# An antibody Fv against a DUF3240 domain protein

Our target was a DUF3240 domain-containing protein from a Spirochaetaceae bacterium: MDVTRTEIIANRALEEDIIERLREHGVPPLYTKVPAVHGAGSSGERHGDHVWPEENVLFLFYTDGAVARTIVDVVRSIKRQYPDTGVKLYQYQVDAIVL

We started from this Fv: VH: QVQLQESGPGLVKPSETLSLTCTVSGGSLDPDADTLGWIRQPPGKGLEWIGSILFSGLAFYNPSLKSRVTISVDTSKNQFSLKMNSMTAADTAVYYCARIRLYLRPDRGKLTPVREMYWGQGTLVTVSS VL: QSALTQPPSVSGAPGQRVAISCTGSSANIGEWGYVHWYQQLPRTAPKLLIYGNSKRASGVPDRFSGSQSGTSASLVITGLQPEDEADYFCQSYDLSLRAKVFGTGTKVTVL

Here is the predicted structure of the unmutated complex.
């Protein structure tokens, strides 16, 4: 069975909304979340390099095709509601290697 | 003011199919922000989620009920419906339709998630042998 | 068997503080779980009080507050008033059941 990898890169302000909507639509939160930030550890002495839109979150899903389509539909709804907010979605097929 | 109203039979015989409709008035359903759902409450007992549906037609059901439940939406009529097969006495309950609206609101330079929820008044369905 | 357990009842005098627990598991309350709370007055539909663990719904007084820790959630009512006499339900999403689940319900009595 083929596995679809879905990546969501979104403004961190959307993190809770994405998670809640996916739950509303029965997508299991079996995903990896990576905070994608410029200058991880930005608590250092360099101030002023932080740009508000640079705080993003990355979600990674490995699912069957039906769940992958649900994720796409959810993200499209978010993008239509908030067209100026940064949300990107990428998908590709992968092979799950049994070890 | 946005209101939800359930309509359908109050009495159903065992083994028959329940059909309920929820009509939204005082405003339109938003296909991007709204999720529609059905919840039931047996008399004197707690709440049980039956299922939810997106405007795309994607429905999600309580697995304990999934084999006998269908939820559908008619966006042109601001309506959504519940069909539940093979009714038994255990299905006697008040049935509620609900609308869940999710959106973001600006708050001090941040976007704050907002959840709004609208319930119908509920309709008692009795399954009588 | 309910996935979310609440005490059947709690009581308090006007002006006092009451707390309602909602006990679950890592599958429904935890790092990724979001707990919602509903108030149901006698013979009426429930209404949303608290969503996303701690956010108050529109029109809900600030004497109502919610919190989550570990696999449990709590609804606290301070300054208890007679109109707060109602049934209260928690709700979350259960990962194992793949279902929205409601707590067993708590009747609040104002003495």
């Amino acid at each position: 069975m083929d596995v679809t990898r879905t990546e969501i890169i979104a403004n961190r302000a959307l993190e809770e909304d994405i998670i809640e909507r996916l739950r509303e639509h029965g997508v299991p939160p079996l995903y990896t979340k990576v905070p994608a930030v410029h200058g991880a550890g930005s608590s250092g002495e360099r101030h002023g390099d932080h740009v508000w839109p640079e705080e993003n979150v990355l979600f990674l899903f490995y699912t069957d095709g039906a769940v992958a389509r649900t994720i796409v539909d959810v993200v499209r709804s978010i993008k239509r509601q908030y067209p100026d907010t940064g949300v990107k979605l990428y998908q590709y097929q992968v092979d799950a290697i049994v070890l | 003011q946005v209101q939800l109203q359930e309509s359908g039979p109050g009495l159903v015989k065992p083994s028959e199919t329940l059909s309920l409709t929820c009509t939204v008035s005082g405003g339109s359903l938003d296909p991007d922000a709204d999720t529609l759902g059905w919840i039931r409450q047996p008399p004197g007992k707690g709440l049980e989620w039956i299922g939810s549906i997106l405007f795309s037609g994607l429905a999600f059901y309580n697995p304990s009920l999934k084999s006998r439940v269908t939820i559908s939406v008619d966006t042109s009529k601001n309506q959504f419906s519940l069909k539940m097969n093979s009714m038994t006495a255990a299905d006697t309950a008040v049935y509620y339709c609900a609308r869940i609206r999710l959106y973001l609101r600006p708050d001090r330079g941040k976007l704050t998630p907002v959840r709004e929820m609208y319930w119908g008044q509920g309709t008692l369905v009795t399954v009588s042998s | 068997q309910s996935a979310l357990t609440q005490p059947p009842s709690v009581s308090g005098a006007p002006g006092q503080r009451v707390a309602i627990s909602c006990t679950g598991s890592s599958a429904n309350i935890g790092e990724w779980g979001y707990v919602h709370w509903y108030q149901q007055l006698p013979r009426t539909a429930p209404k949303l009080l608290i969503y996303g663990n701690s956010k108050r719904a529109s029109g809900v007084p600030d004497r109502f507050s919610g919190s989550q820790s570990g696999t449990s959630a709590s609804l606290v009512i301070t300054g208890l008033q007679p109109e707060d006499e109602a049934d209260y339900f928690c709700q979350s999403y259960d990962l194992s059941l793949r279902a929205k689940v409601f707590g067993t319900g708590t009747k609040v009595t104002v003495l």

The site was mostly helical, spanning target A13 to H25 and T70 to Q81, with adjoining loops. It offered charged side chains, including E16, R21, E24 and R80, alongside the rings of H25 and Y82. I'll label binder residues VH or VL, numbered sequentially along each chain. Every structure and binding outcome here was computed, and none was measured.

## The CDR3 loops and their surroundings

Let's begin with VH P113L, which was expected to leave binding about as it was. Proline had rested against target E16, and leucine did the same, while nearby VH L111 lost touch with target A13. The larger side chain found no new partner, and the starting Fv remained our working design.

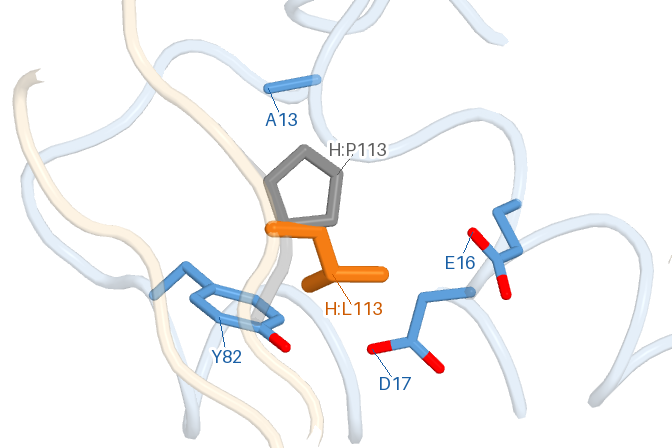
VH P113L near target A13, E16, D17 and Y82, with the old binder laid onto the new pose, the old side chain gray, the new one orange and target residues blue. Throughout, dashed lines are the polar contacts of just the one model drawn; the text follows the consensus of the predictions, so the two can differ.

Under VH I100W and VL L95I together, predicted binding was far worse. VH I100 had lain against target E24, and VL L95 against target P29, but the mutant could not be placed reliably. Tryptophan may have crowded a snug spot, though either mutation could have been responsible.

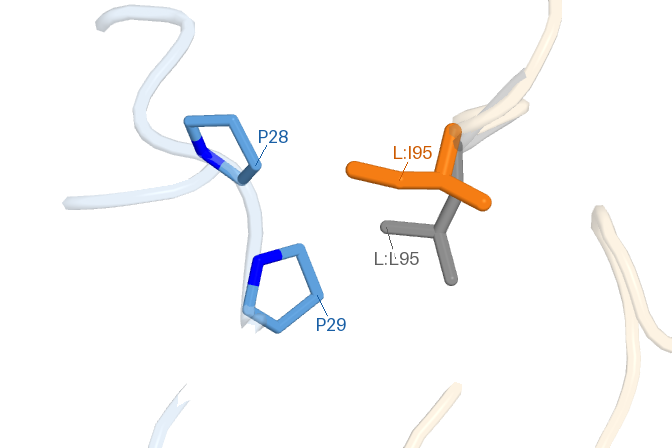
VL L95I near target P28 and P29, with the mutant laid onto the earlier pose.

When VL H36R was introduced, the computed verdict was severe impairment. Histidine had only grazed target E20, and with arginine no dependable complex emerged. You might expect a positive charge to suit this acidic patch, but perhaps the long side chain had no room.

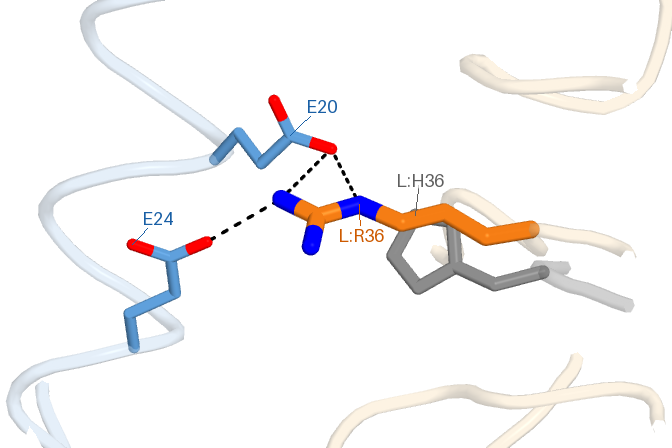
VL H36R near target E20 and E24.

With VH Y103M and VH G109R, the modelled grip was about the same. Tyrosine had brushed target R21, Q81 and Y82, and methionine brushed only Y82. Arginine reached faintly toward target W52 and P53, where glycine had no lasting contact. Both positions remained peripheral, and neither mutation was kept.

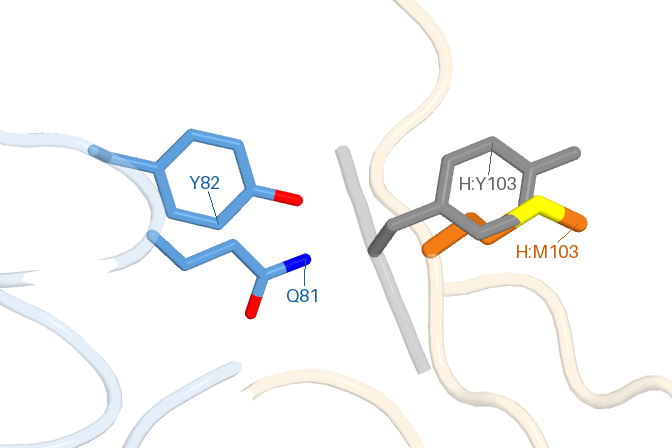
VH Y103M near target Q81 and Y82.

For VH Y103P with VH P113G, the predicted verdict was an impaired binder. The light touches of VH Y103 and the contact of VH P113 with target E16 gave way to an uncertain placement. Adding one proline and removing another could have reshaped CDR-H3, but we couldn't separate their effects.

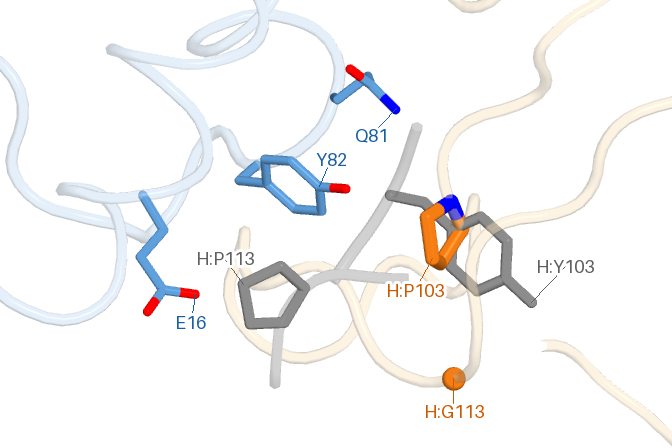
VH Y103P and VH P113G near target E16, Q81 and Y82, with the mutant laid onto the earlier pose.

Next to the working design, VH Y103I alone was predicted to bind worse, again without a trustworthy pose. Tyrosine's faint contacts hardly explained that. Since the methionine mutant was tolerated, I suspect the backbone mattered: isoleucine branches close to it, and proline constrains it directly.

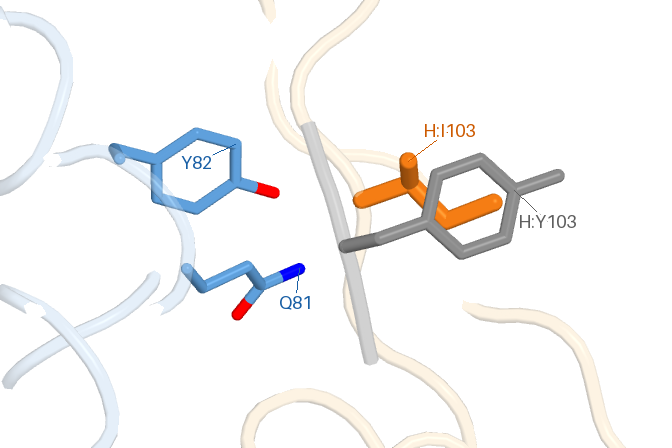
VH Y103I near target Q81 and Y82.

## The CDR1 loops and their neighbours

VH F60V with VL Y34S was expected to leave binding roughly unchanged. Valine gave up phenylalanine's contacts with target H25 and G26. Serine only skimmed target E20 and R23, where tyrosine had leaned on E16 and R23.

The pose shifted, however. VH A33, L54 and F55 picked up target Q81, E24 and R21 respectively, while VH D32 and P113 shed contacts. Those gains may have offset the losses, and we kept the working design.

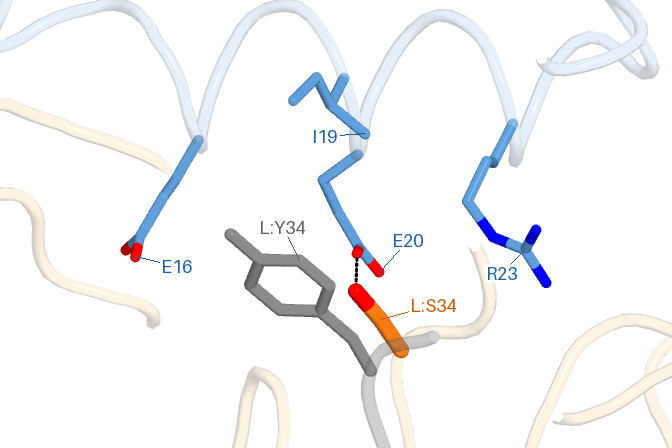
VL Y34S near target E16, I19, E20 and R23.

Under VH D32F, predicted binding was worse. Aspartate had formed a salt bridge with target R80, lain against S77, R80 and Q81, and shared a backbone-mediated hydrogen bond with R21. The mutant had no reliable pose, plausibly because a bulky, uncharged ring suited this polar patch poorly.

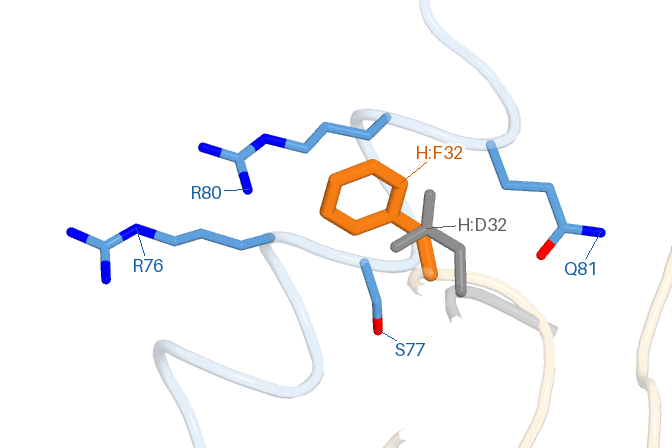
VH D32F near target R76, S77, R80 and Q81.

When VH L104F and VL Y34R went in together, the computed result was a large impairment. Leucine had nestled among target L14, D17 and Y82, with a backbone hydrogen bond to Y82, and tyrosine had met target E16 and R23. No convincing complex remained. Crowding by phenylalanine or repulsion between arginines were both possible causes.

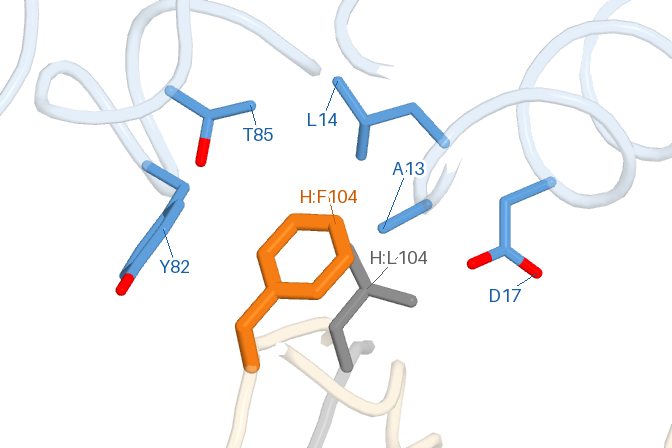
VH L104F near target A13, L14, D17, Y82 and T85.

## Along CDR-H3 and across to VL

With VH R115A, the modelled grip was far worse. Arginine had made a salt bridge with target E24, and the alanine mutant could not be positioned with any certainty. Notice that alanine removed both charge and bulk, so either might have mattered.

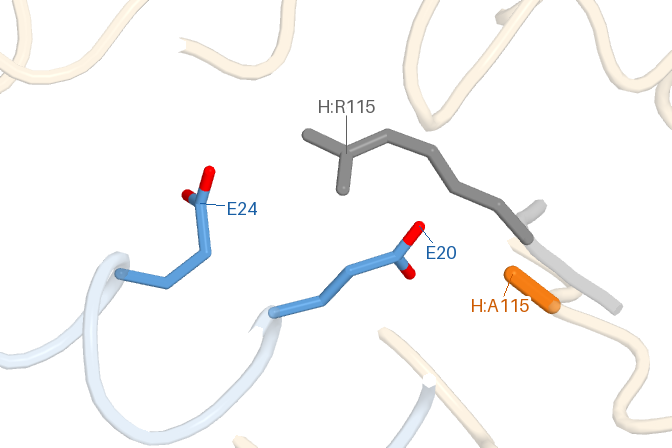
VH R115A near target E20 and E24.

For VH R115F, the predicted verdict was an improved binder. Phenylalanine lay against target E24 in place of the salt bridge. VL H36 gained a hydrogen bond to E24, and VH L104 and L111 reached target W52. VH D32 slipped off target S77, VL L95 off P29, and VL K100 stopped pressing against E24.

Taken with alanine, this suggested that filling the space mattered more than charge, especially with another polar partner available for the glutamate. This mutant became the working design.

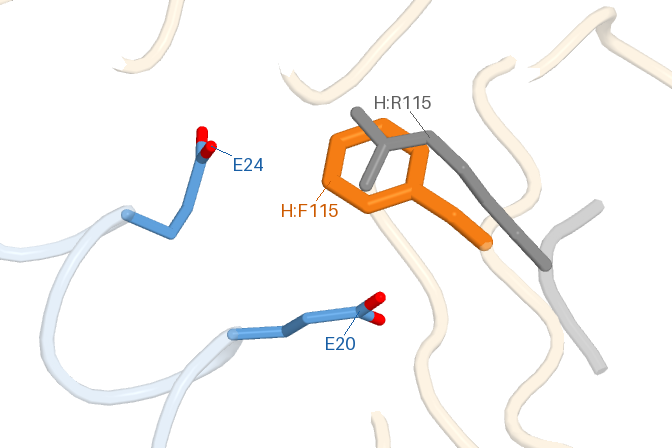
VH R115F near target E20 and E24.

Next to that design, VH L111Y with VH P113L was predicted to bind better, and we carried both forward. Tyrosine kept leucine's contacts with target H50 and W52, offering a ring to two rings. The new VH L113 spread across target E16, D17 and E20, where proline had met only E16. VH P113L had been neutral alone, but in a different background, so neither mutation could take sole credit.

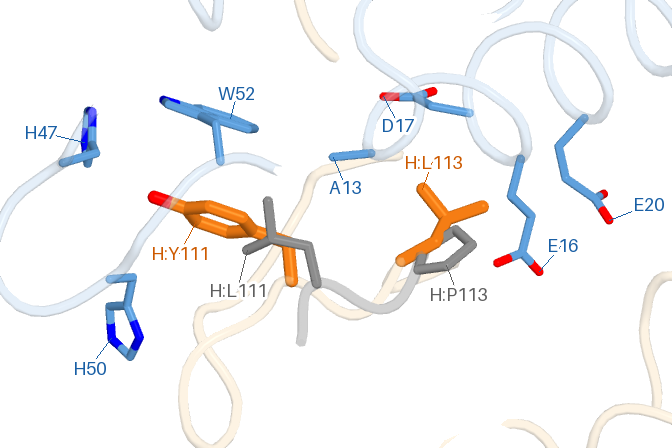
VH L111Y and VH P113L near target A13, E16, D17, E20, H47, H50 and W52.

VL Y93L was expected to weaken binding. Leucine retained tyrosine's contact with target G26 and added R23, while VL K100 gained contacts with target E24. However, VH F60 traded target T70 for G26, and VL K55 lost a salt bridge to target E20. The rearrangement may have cost more than it gained, though the contacts didn't settle it.

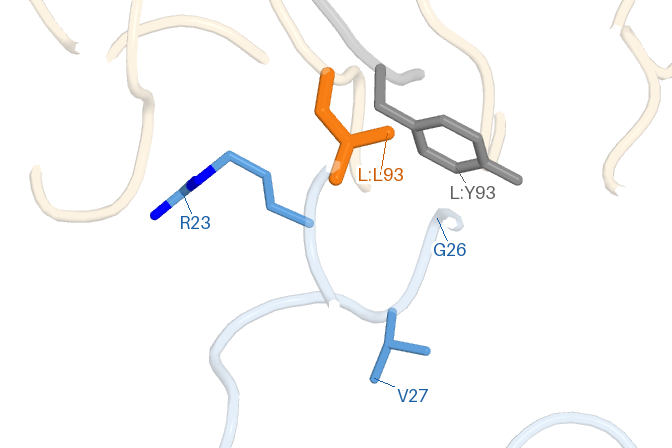
VL Y93L near target R23, G26 and V27.

Under VH Y111K and VL G33F, predicted binding was far worse. Lysine abandoned target H50 and W52, while phenylalanine met target G26 where glycine had grazed R23. VH L104 gained target D17, but VH P106 left H50, and hydrogen bonds from VH L102 to target Q81 and VL H36 to target E24 disappeared. Losing the ring contacts was one plausible cause, and new bulk in CDR-L1 another.

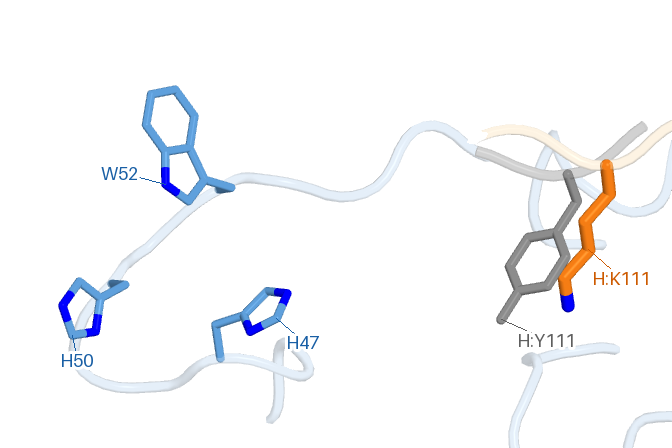
VH Y111K near target H47, H50 and W52.

When VH L102F and VL W32Y were introduced, the computed verdict was improvement, giving us a new working design. Phenylalanine extended leucine's coverage of target E20 and R21 to E24, keeping the backbone hydrogen bond with Q81 but losing that with R21. Tyrosine preserved tryptophan's backbone hydrogen bond with target R23 and its contact with P29, and added L30. Broader packing at either position may have helped.

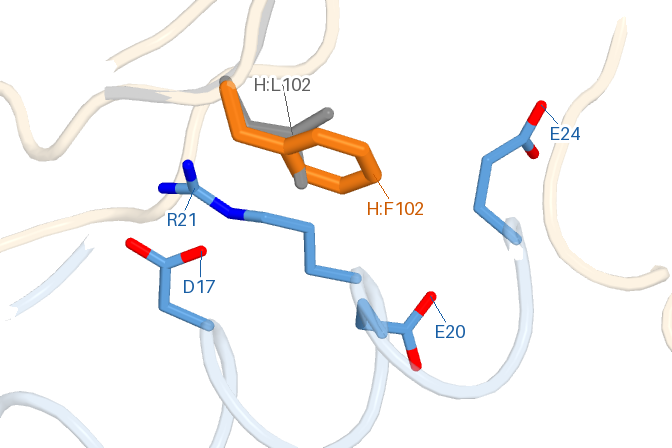
VH L102F near target D17, E20, R21 and E24.

## The VH loops along the T70–Y82 stretch

With VH S56T and VH L104I, the modelled grip was worse. Threonine kept serine's hydrogen bond and packing with target D73. Isoleucine kept both kinds of interaction with target Y82 and added L14 and D17. Elsewhere, VH L54 gained target D73 and VH Y111 gained P53, while VL Y32 lost L30. The contacts didn't explain the decline, a reminder that touching more need not mean fitting better.

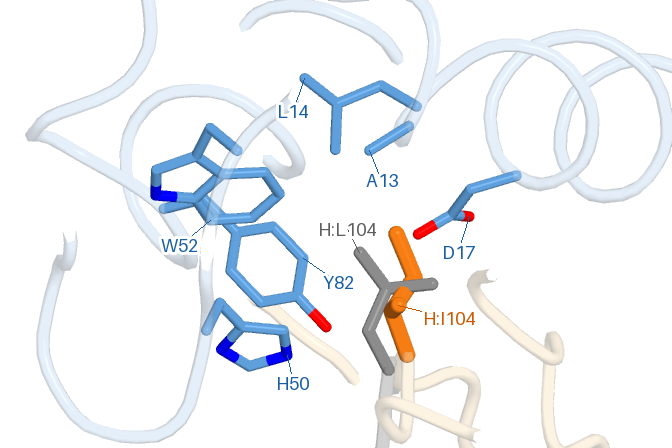
VH L104I near target A13, L14, D17, H50, W52 and Y82.

For VH P31L, the predicted verdict was an impaired binder. Proline had scarcely reached target S77, and leucine made no persistent contact. Proline may instead have helped hold CDR-H1 in shape, positioning its neighbour VH D32.

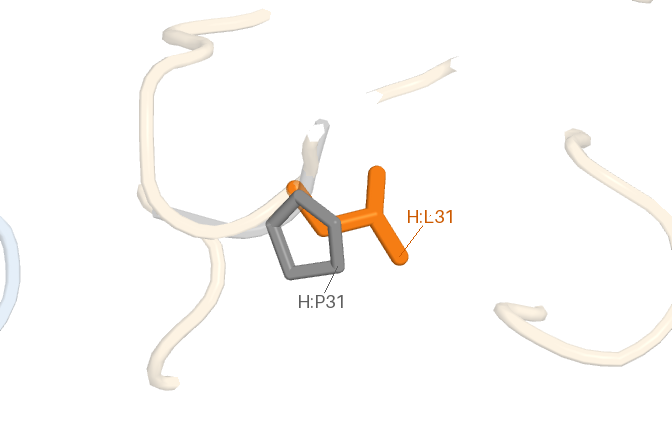
VH P31L, with no target residue close enough to be drawn.

## The interface as a whole

The best design carried VH L102F, L111Y, P113L and R115F, plus VL W32Y. It was predicted to bind far better than the start, with a confidently modelled interface.

Here is its sequence: VH: QVQLQESGPGLVKPSETLSLTCTVSGGSLDPDADTLGWIRQPPGKGLEWIGSILFSGLAFYNPSLKSRVTISVDTSKNQFSLKMNSMTAADTAVYYCARIRFYLRPDRGKYTLVFEMYWGQGTLVTVSS VL: QSALTQPPSVSGAPGQRVAISCTGSSANIGEYGYVHWYQQLPRTAPKLLIYGNSKRASGVPDRFSGSQSGTSASLVITGLQPEDEADYFCQSYDLSLRAKVFGTGTKVTVL

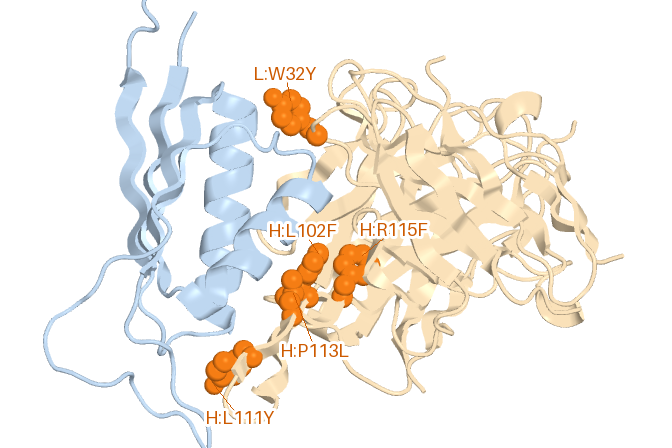
The whole final complex, with the target pale blue, the binder pale orange and side chains that differ from the start as orange spheres.

So what did this target want? The predictions favored large, uncharged side chains along its E16–E24 helix: phenylalanine at VH 115 and, within successful pairs, phenylalanine at VH 102 and leucine at VH 113. Those pairs also placed tyrosine at VH 111 against target H50 and W52, and at VL 32 against target P29 and L30.

Polar partners surrounded that packing. VL H36 and K100 engaged target E24, VL Y34 engaged E20, and VL K55 engaged E16. Farther along, VH D32 paired with target R80 and VH S56 with D73, while VH L104 held Y82.

The predictions also favored keeping VH P31 and VL Y93. They argued against alanine at VH 115, phenylalanine at VH 32, isoleucine at VH 103 and arginine at VL 36. More tentatively, since these came in pairs, they discouraged lysine at VH 111, bulkier residues at VH 100 or VL 33, and replacing VH L104. Above all, they favored filling the space beside target E24 while leaving its charge a polar partner.